# Substitutions in a nanobody designed against a DUF1059 protein

The target was a DUF1059 domain-containing protein from a Deltaproteobacteria bacterium.

Target sequence: MMVKFLVSCRACQRPVMLTARISDPELAELREHLRTAHPAMRLPPSPGVEETLQYFRVEPESGLHEAA

Starting nanobody, numbered sequentially along the chain: QVQLQQSGGGLVQAGGSLRLSCAASGRTFRILLTGWFRQAPGKEREFVGGIIFIYDRTTYADSVRGRFTISRDDAKATVYLQMNSLKPEDTAVYYCATPSGSLLSLDLSDMDIWGQGTQVTVSS

Structure prediction before any mutation:
Amino acid sequence: MMVKFLVSCRACQRPVMLTARISDPELAELREHLRTAHPAMRLPPSPGVEETLQYFRVEPESGLHEAA
Amino acid sequence: QVQLQQSGGGLVQAGGSLRLSCAASGRTFRILLTGWFRQAPGKEREFVGGIIFIYDRTTYADSVRGRFTISRDDAKATVYLQMNSLKPEDTAVYYCATPSGSLLSLDLSDMDIWGQGTQVTVSS
């Protein structure tokens, strides 16, 4: 059974990924999005997990039907 | 080391309700989510539902959607599974679980820390 998450950027509202898990590779991709798309955000060099995730909305795929 | 202590459960007639609790205790690493799973006799453990703490978002297996509700009490580090409109098919041992570390996943194979299990028996 695979619960997937839609990850969207809170700053630009764009979806960034749809994934079954968020671990180090996914966190790196999310940080890269912030650094390239939102350079005016002065992120610390090594943000933690929760520090990274606060800039994103993470919704279980089943919740997509209700979010609209 | 984080431990998940379960409570609640028991015997209830079909149509009844029960609330299960899953309390996190011990040290210190942040739990990002809690998943609920169940295992009926002779069957494999299956996903029931989960809650992602940072976003306060829940999701459920189709078989329980609309009947089960997950909530939490941050002050007590406790997650609840409210089970309504129970059916004999809901009879199982219920487990709460979470991955260790910074992994955000509700997949059974990613769960590292498990509660001890709570029997729920629904009679017809």

All structures and outcomes were computed rather than measured, with each change judged by how a prediction model rated the interface.

## 1. I31→T + G101→R

Neither I31 in the binder's CDR1 nor G101 in its CDR3 touched the target steadily. The variant was predicted to bind better than the starting design and became the current lead. T31 still made no steady contact, and R101 lay near the like charge of target R21, so the contacts did not explain the gain.

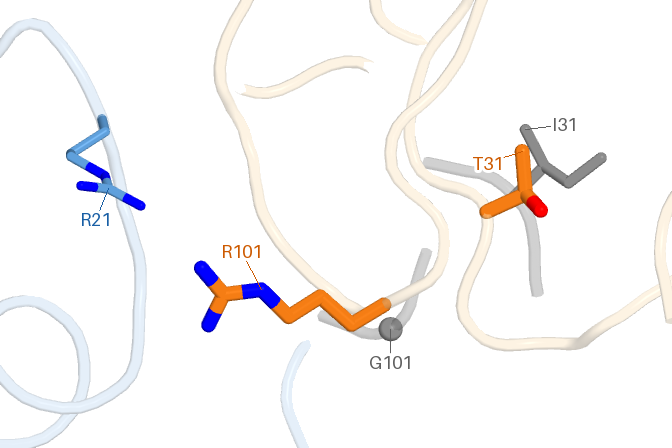
G101→R and I31→T with target R21; close-ups show old side chains in gray, new ones in orange and target residues in blue. These views use one predicted model apiece and draw its polar contacts as dashes; the text follows the consensus of the predictions, so the two can differ.

## 2. R57→L + R101→D

Binder R57 in CDR2 rested against target P60, while R101 sat near target R21. The predicted effect was neutral, and the lead was kept. L57 reached target F5, V58 and P60, and D101 made no steady contact. However, binder I52 lost target P60, and binder Y55 lost its hydrogen bond to target F56, so gains and losses may have cancelled.

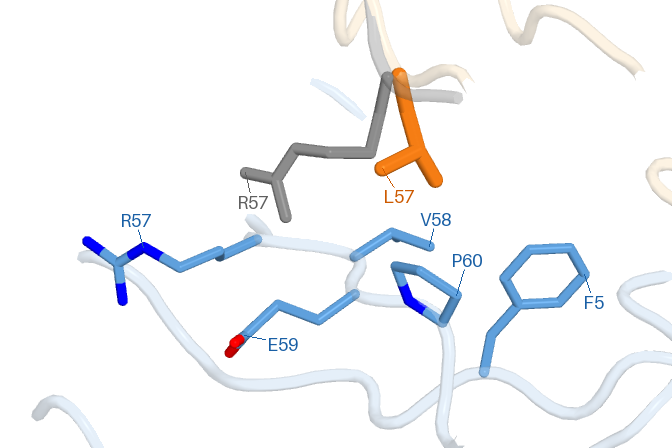
Binder R57→L with target F5, V58, E59 and P60.

## 3. Y55→S

Y55 in CDR2 hydrogen-bonded to the backbone of target L53 and F56 and lay against V58. By the score, the serine variant was superior, and it became the current lead. S55 bonded instead to the backbone of target V58, in a strand. Binder I54 exchanged target E50 for V58, while binder F47 and T59 gained target M1 and V3, respectively. The smaller side chain probably let CDR2 settle closer to the strand.

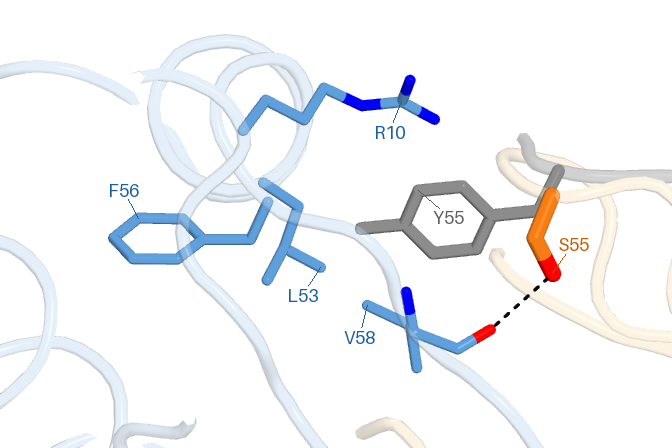
Y55→S with target L53, F56 and V58.

## 4. L32→Y + R57→A + L103→D + S105→F

In CDR1, L32 contacted target V49, and binder R57 now formed a salt bridge with target E59 beside P60. In CDR3, L103 lay against target R21 and S23, and S105 grazed F5, A20 and R21. The model rated this variant far less likely to bind and could not place it reliably. Crowding by two aromatic rings or an acid near target D24 may have contributed, but neither was isolated.

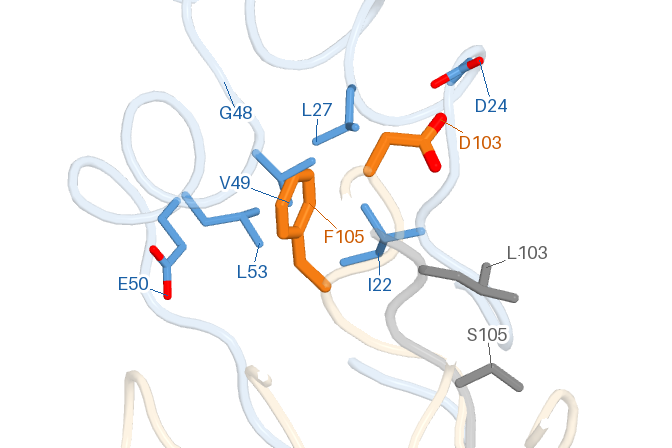
S105→F and L103→D, overlaid on the lead's pose, with target I22, D24, L27 and V49.

## 5. I54→V + T58→V + D107→N + D110→H

In CDR2, I54 packed against target L53 and V58, and T58 brushed P60. In CDR3, D107 grazed target M1, and D110 formed a salt bridge with R21. The predicted effect was strongly negative, with no dependable binding geometry. Shortening a hydrophobic contact while removing the acidic partner of target R21 was a plausible cause.

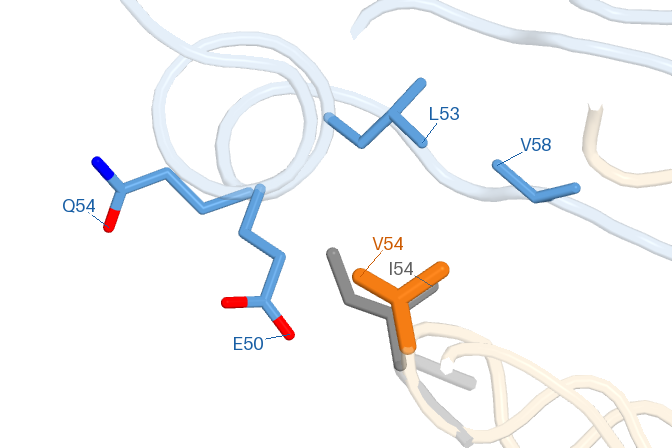
I54→V, overlaid on the lead's pose, with target E50, L53 and V58.

## 6. P99→A + L103→S

P99 in CDR3 had no steady target contact, whereas L103 leaned on target R21 and S23. This variant was predicted to bind worse. S103 only skimmed target R21 and I22, and binder L32 lost target V49, although binder S105 gained R21. Reduced packing at 103 could account for the decline, as could a looser loop without proline.

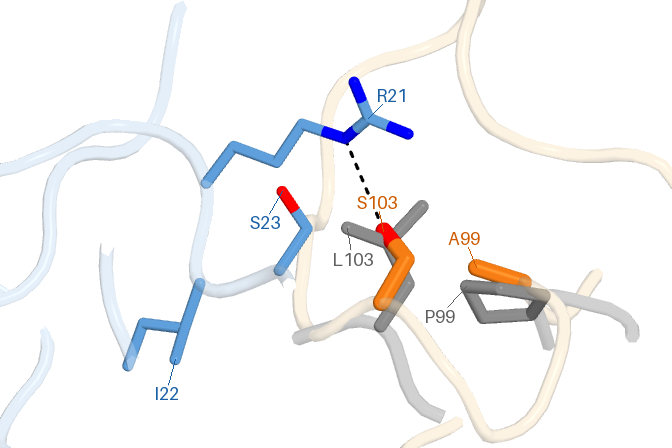
L103→S and P99→A with target R21, I22 and S23.

## 7. R57→K

Binder R57 paired with target E59 and rested on P60. The model found the variant about as likely to bind as the current lead, which was retained. K57 kept the P60 contact without the salt bridge, suggesting that this charge pair contributed little.

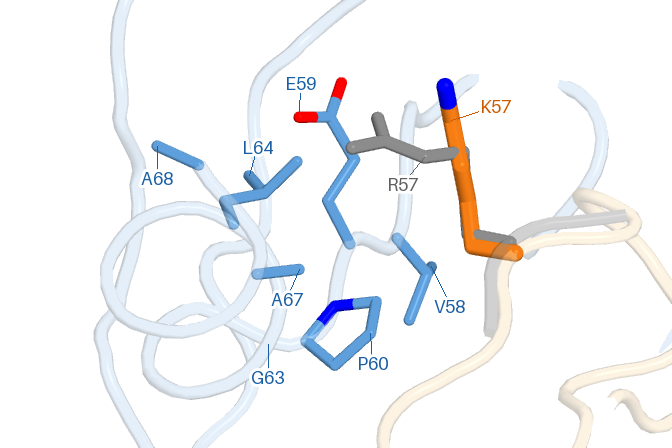
Binder R57→K with target V58, E59 and P60.

## 8. L32→Y + T59→A + S105→Y + L106→D

L32 touched target V49, and T59 in CDR2 packed against target V3 and P60 while hydrogen-bonding to S62. In CDR3, S105 made only glancing contacts, and L106 covered target V3 and F5. The variant was far inferior by the score, and its position on the target was uncertain. A charge on the hydrophobic V3/F5 surface was probably costly, though the other three substitutions could also have mattered.

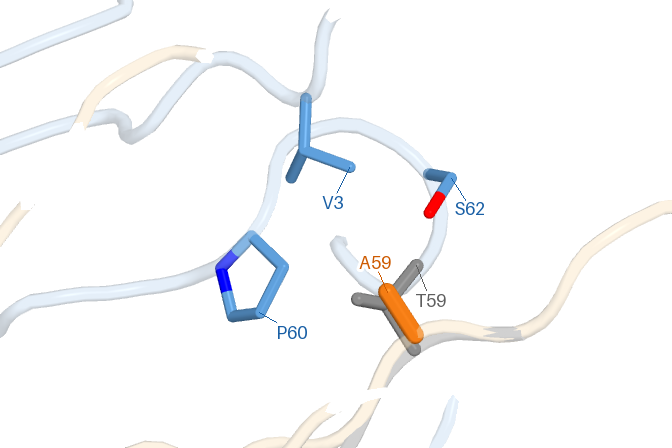
T59→A, overlaid on the lead's pose, with target V3, P60 and S62.

## 9. L32→D

Binder L32 lay against V49 in a target helix. The predicted effect of aspartate was negative. D32 sat near target E50, so a nonpolar contact had apparently been traded for repulsion between acids. Binder L104 also shifted from target F5 to L53, and framework R65 lost its salt bridge with target E66.

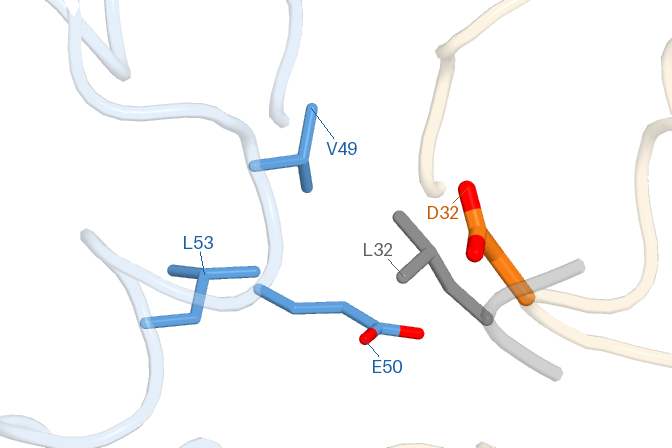
L32→D with target V49, E50 and L53.

## 10. S102→N + L103→D + L104→F + S105→W

Within this CDR3 stretch, S102 and S105 touched the target lightly, and L103 contacted target R21 and S23. L104 packed against target F5, I22 and V58 and shared a backbone hydrogen bond with I22. Predicted binding was much worse, and no reliable complex emerged. The larger rings may have displaced that backbone pairing, and D103 may again have been repelled by target D24.

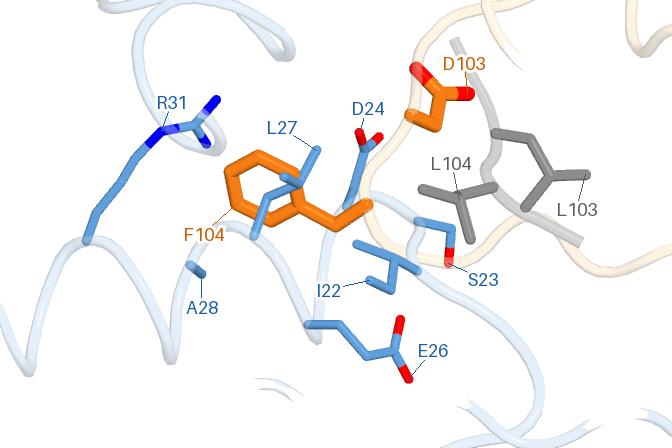
L104→F and L103→D, overlaid on the lead's pose, with target I22, S23, D24 and L27.

## 11. S55→A + R101→Q + S105→G + L106→H

S55 bonded to the backbone of target V58, and R101 had no steady contact. S105 brushed target F5, A20 and R21, while L106 packed against V3 and F5. By the model, the variant was much less likely to bind and had no well-defined placement. Loss of the hydroxyl at 55 and a more polar residue at 106 were plausible but inseparable causes.

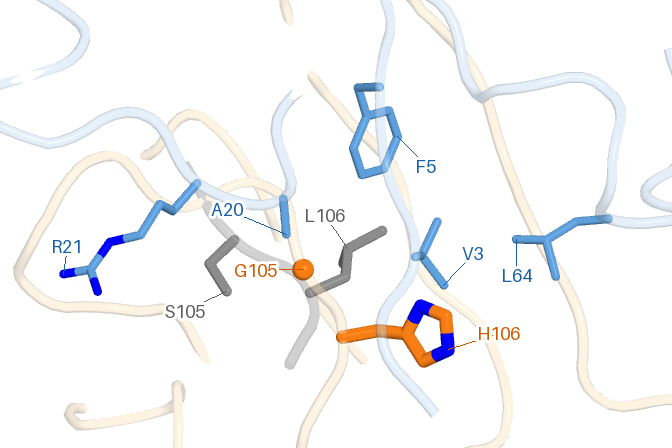
L106→H and S105→G with target V3, F5, A20 and R21.

## 12. L103→S

L103, which contacted target R21 and S23, was replaced alone. The result was inferior by the score. S103 retained only target S23, and a new contact between binder S105 and target R21 evidently did not compensate. Serine was thus unfavorable even without the P99→A of variant 6, probably because it covered too little of the target loop.

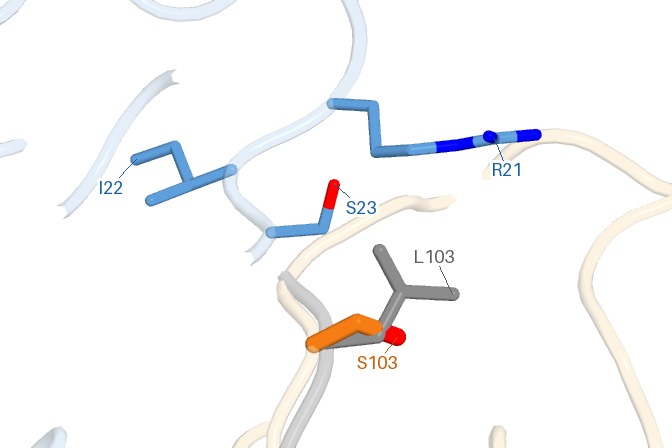
L103→S with target R21, I22 and S23.

## 13. L33→S + R57→K + T58→S + L103→H

L33 in CDR1 had no steady contact. Binder R57 engaged target E59 and P60, T58 grazed P60, and L103 rested on target R21 and S23. The predicted effect was positive, and all four substitutions entered the current lead.

H103 formed a backbone hydrogen bond with target I22, hydrogen-bonded to D24, and packed against I22, S23, L27 and V49. Binder D107 gained a salt bridge with target R21 and S105 packed against it, while binder L32 lost target V49. S33 remained out of contact, and K57 and S58 touched only target P60. Histidine, a ring able both to pack and to hydrogen-bond, was the likeliest contributor, although it was not tested alone.

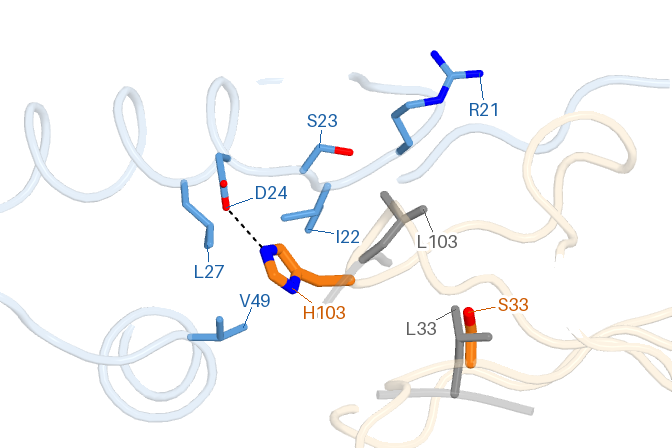
L103→H and L33→S with target I22, S23, D24, L27 and V49.

## 14. T59→V + L104→G

T59 contacted target V3 and P60 and hydrogen-bonded to S62. L104 packed against target F5 and I22 and paired with the I22 backbone. The variant was predicted to bind far worse. V59 kept the packing but lost the hydrogen bond, whereas G104 kept the backbone bond but lost the packing. New contacts from binder L32 to target L53 and from S105 to the target A20 backbone did not make up the difference. Backbone pairing was apparently insufficient without the leucine side chain, the threonine hydroxyl, or both.

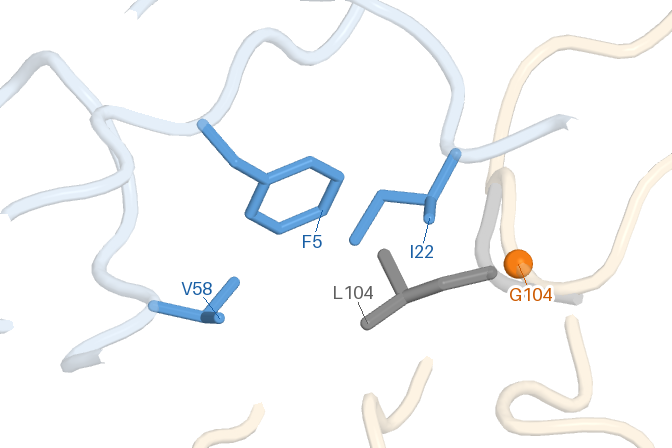
L104→G with target F5, I22 and V58.

## 15. I54→Y + S58→V + L104→W + D110→Y

I54 lay against target L53 and V58, and S58 brushed P60. L104 engaged target F5 and I22, and D110 paired with target R21. The predicted effect was sharply negative, and the model settled on no trustworthy arrangement. Large aromatics may have overfilled the two aliphatic sites, and the D110 salt bridge was no longer possible.

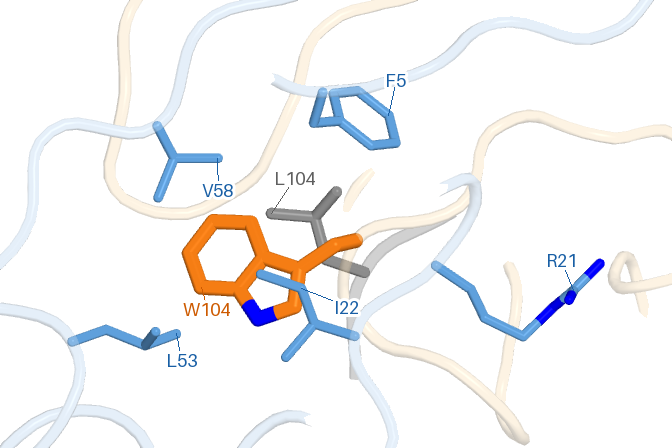
L104→W, overlaid on the lead's pose, with target F5, I22, L53 and V58.

## 16. I54→Q + L106→E

Both binder residues covered hydrophobic surface: I54 on target L53 and V58, and L106 on target V3 and F5. This variant was far less likely to bind, by the model, and could not be positioned with confidence. Burying an amide and a carboxylate against nonpolar side chains probably cost more than either could return.

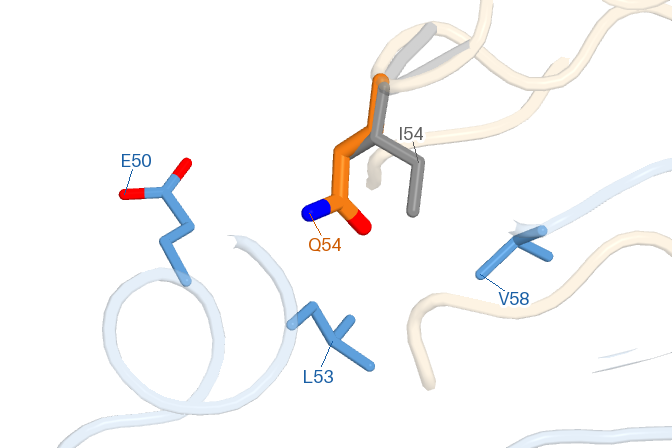
Binder I54→Q, overlaid on the lead's pose, with target E50, L53 and V58.

## Final design and target preferences

Variant 13 was the best overall, carrying I31→T + L33→S + Y55→S + R57→K + T58→S + G101→R + L103→H. It had a confidently modelled interface and was predicted to bind far better than the starting design.

Final sequence: QVQLQQSGGGLVQAGGSLRLSCAASGRTFRTLSTGWFRQAPGKEREFVGGIIFISDKSTYADSVRGRFTISRDDAKATVYLQMNSLKPEDTAVYYCATPSRSHLSLDLSDMDIWGQGTQVTVSS

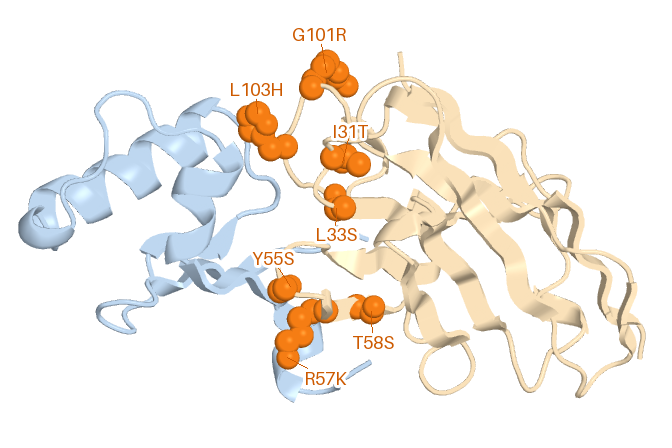
The whole final complex, with the target in pale blue, the binder in pale orange and side chains that differ from the start as orange spheres.

The predictions favored aliphatic residues at binder positions 54, 104 and 106, covering target V3, F5, I22, L53 and V58, with binder F47 and I52 adding to the hydrophobic contact. Around this core they favored hydrogen bonds: binder S55 to the target V58 backbone, T59 to target S62, and the backbones of 103 and 104 to target I22. Position 103 appeared to need a substantial side chain, and histidine there also reached target D24. Binder D107 and D110 complemented target R21, while binder R30 and R65 paired with target E50 and E66. Position 57 tolerated arginine, lysine or leucine.

Single substitutions argued against aspartate at 32, serine at 103 and a return to tyrosine at 55. The predictions also disfavored polar or charged residues at 54 and 106, glycine or aromatics at 104, aromatics at 105, and removal of the hydroxyl at 59 or the acid at 110, although these were tested only in combination with other changes.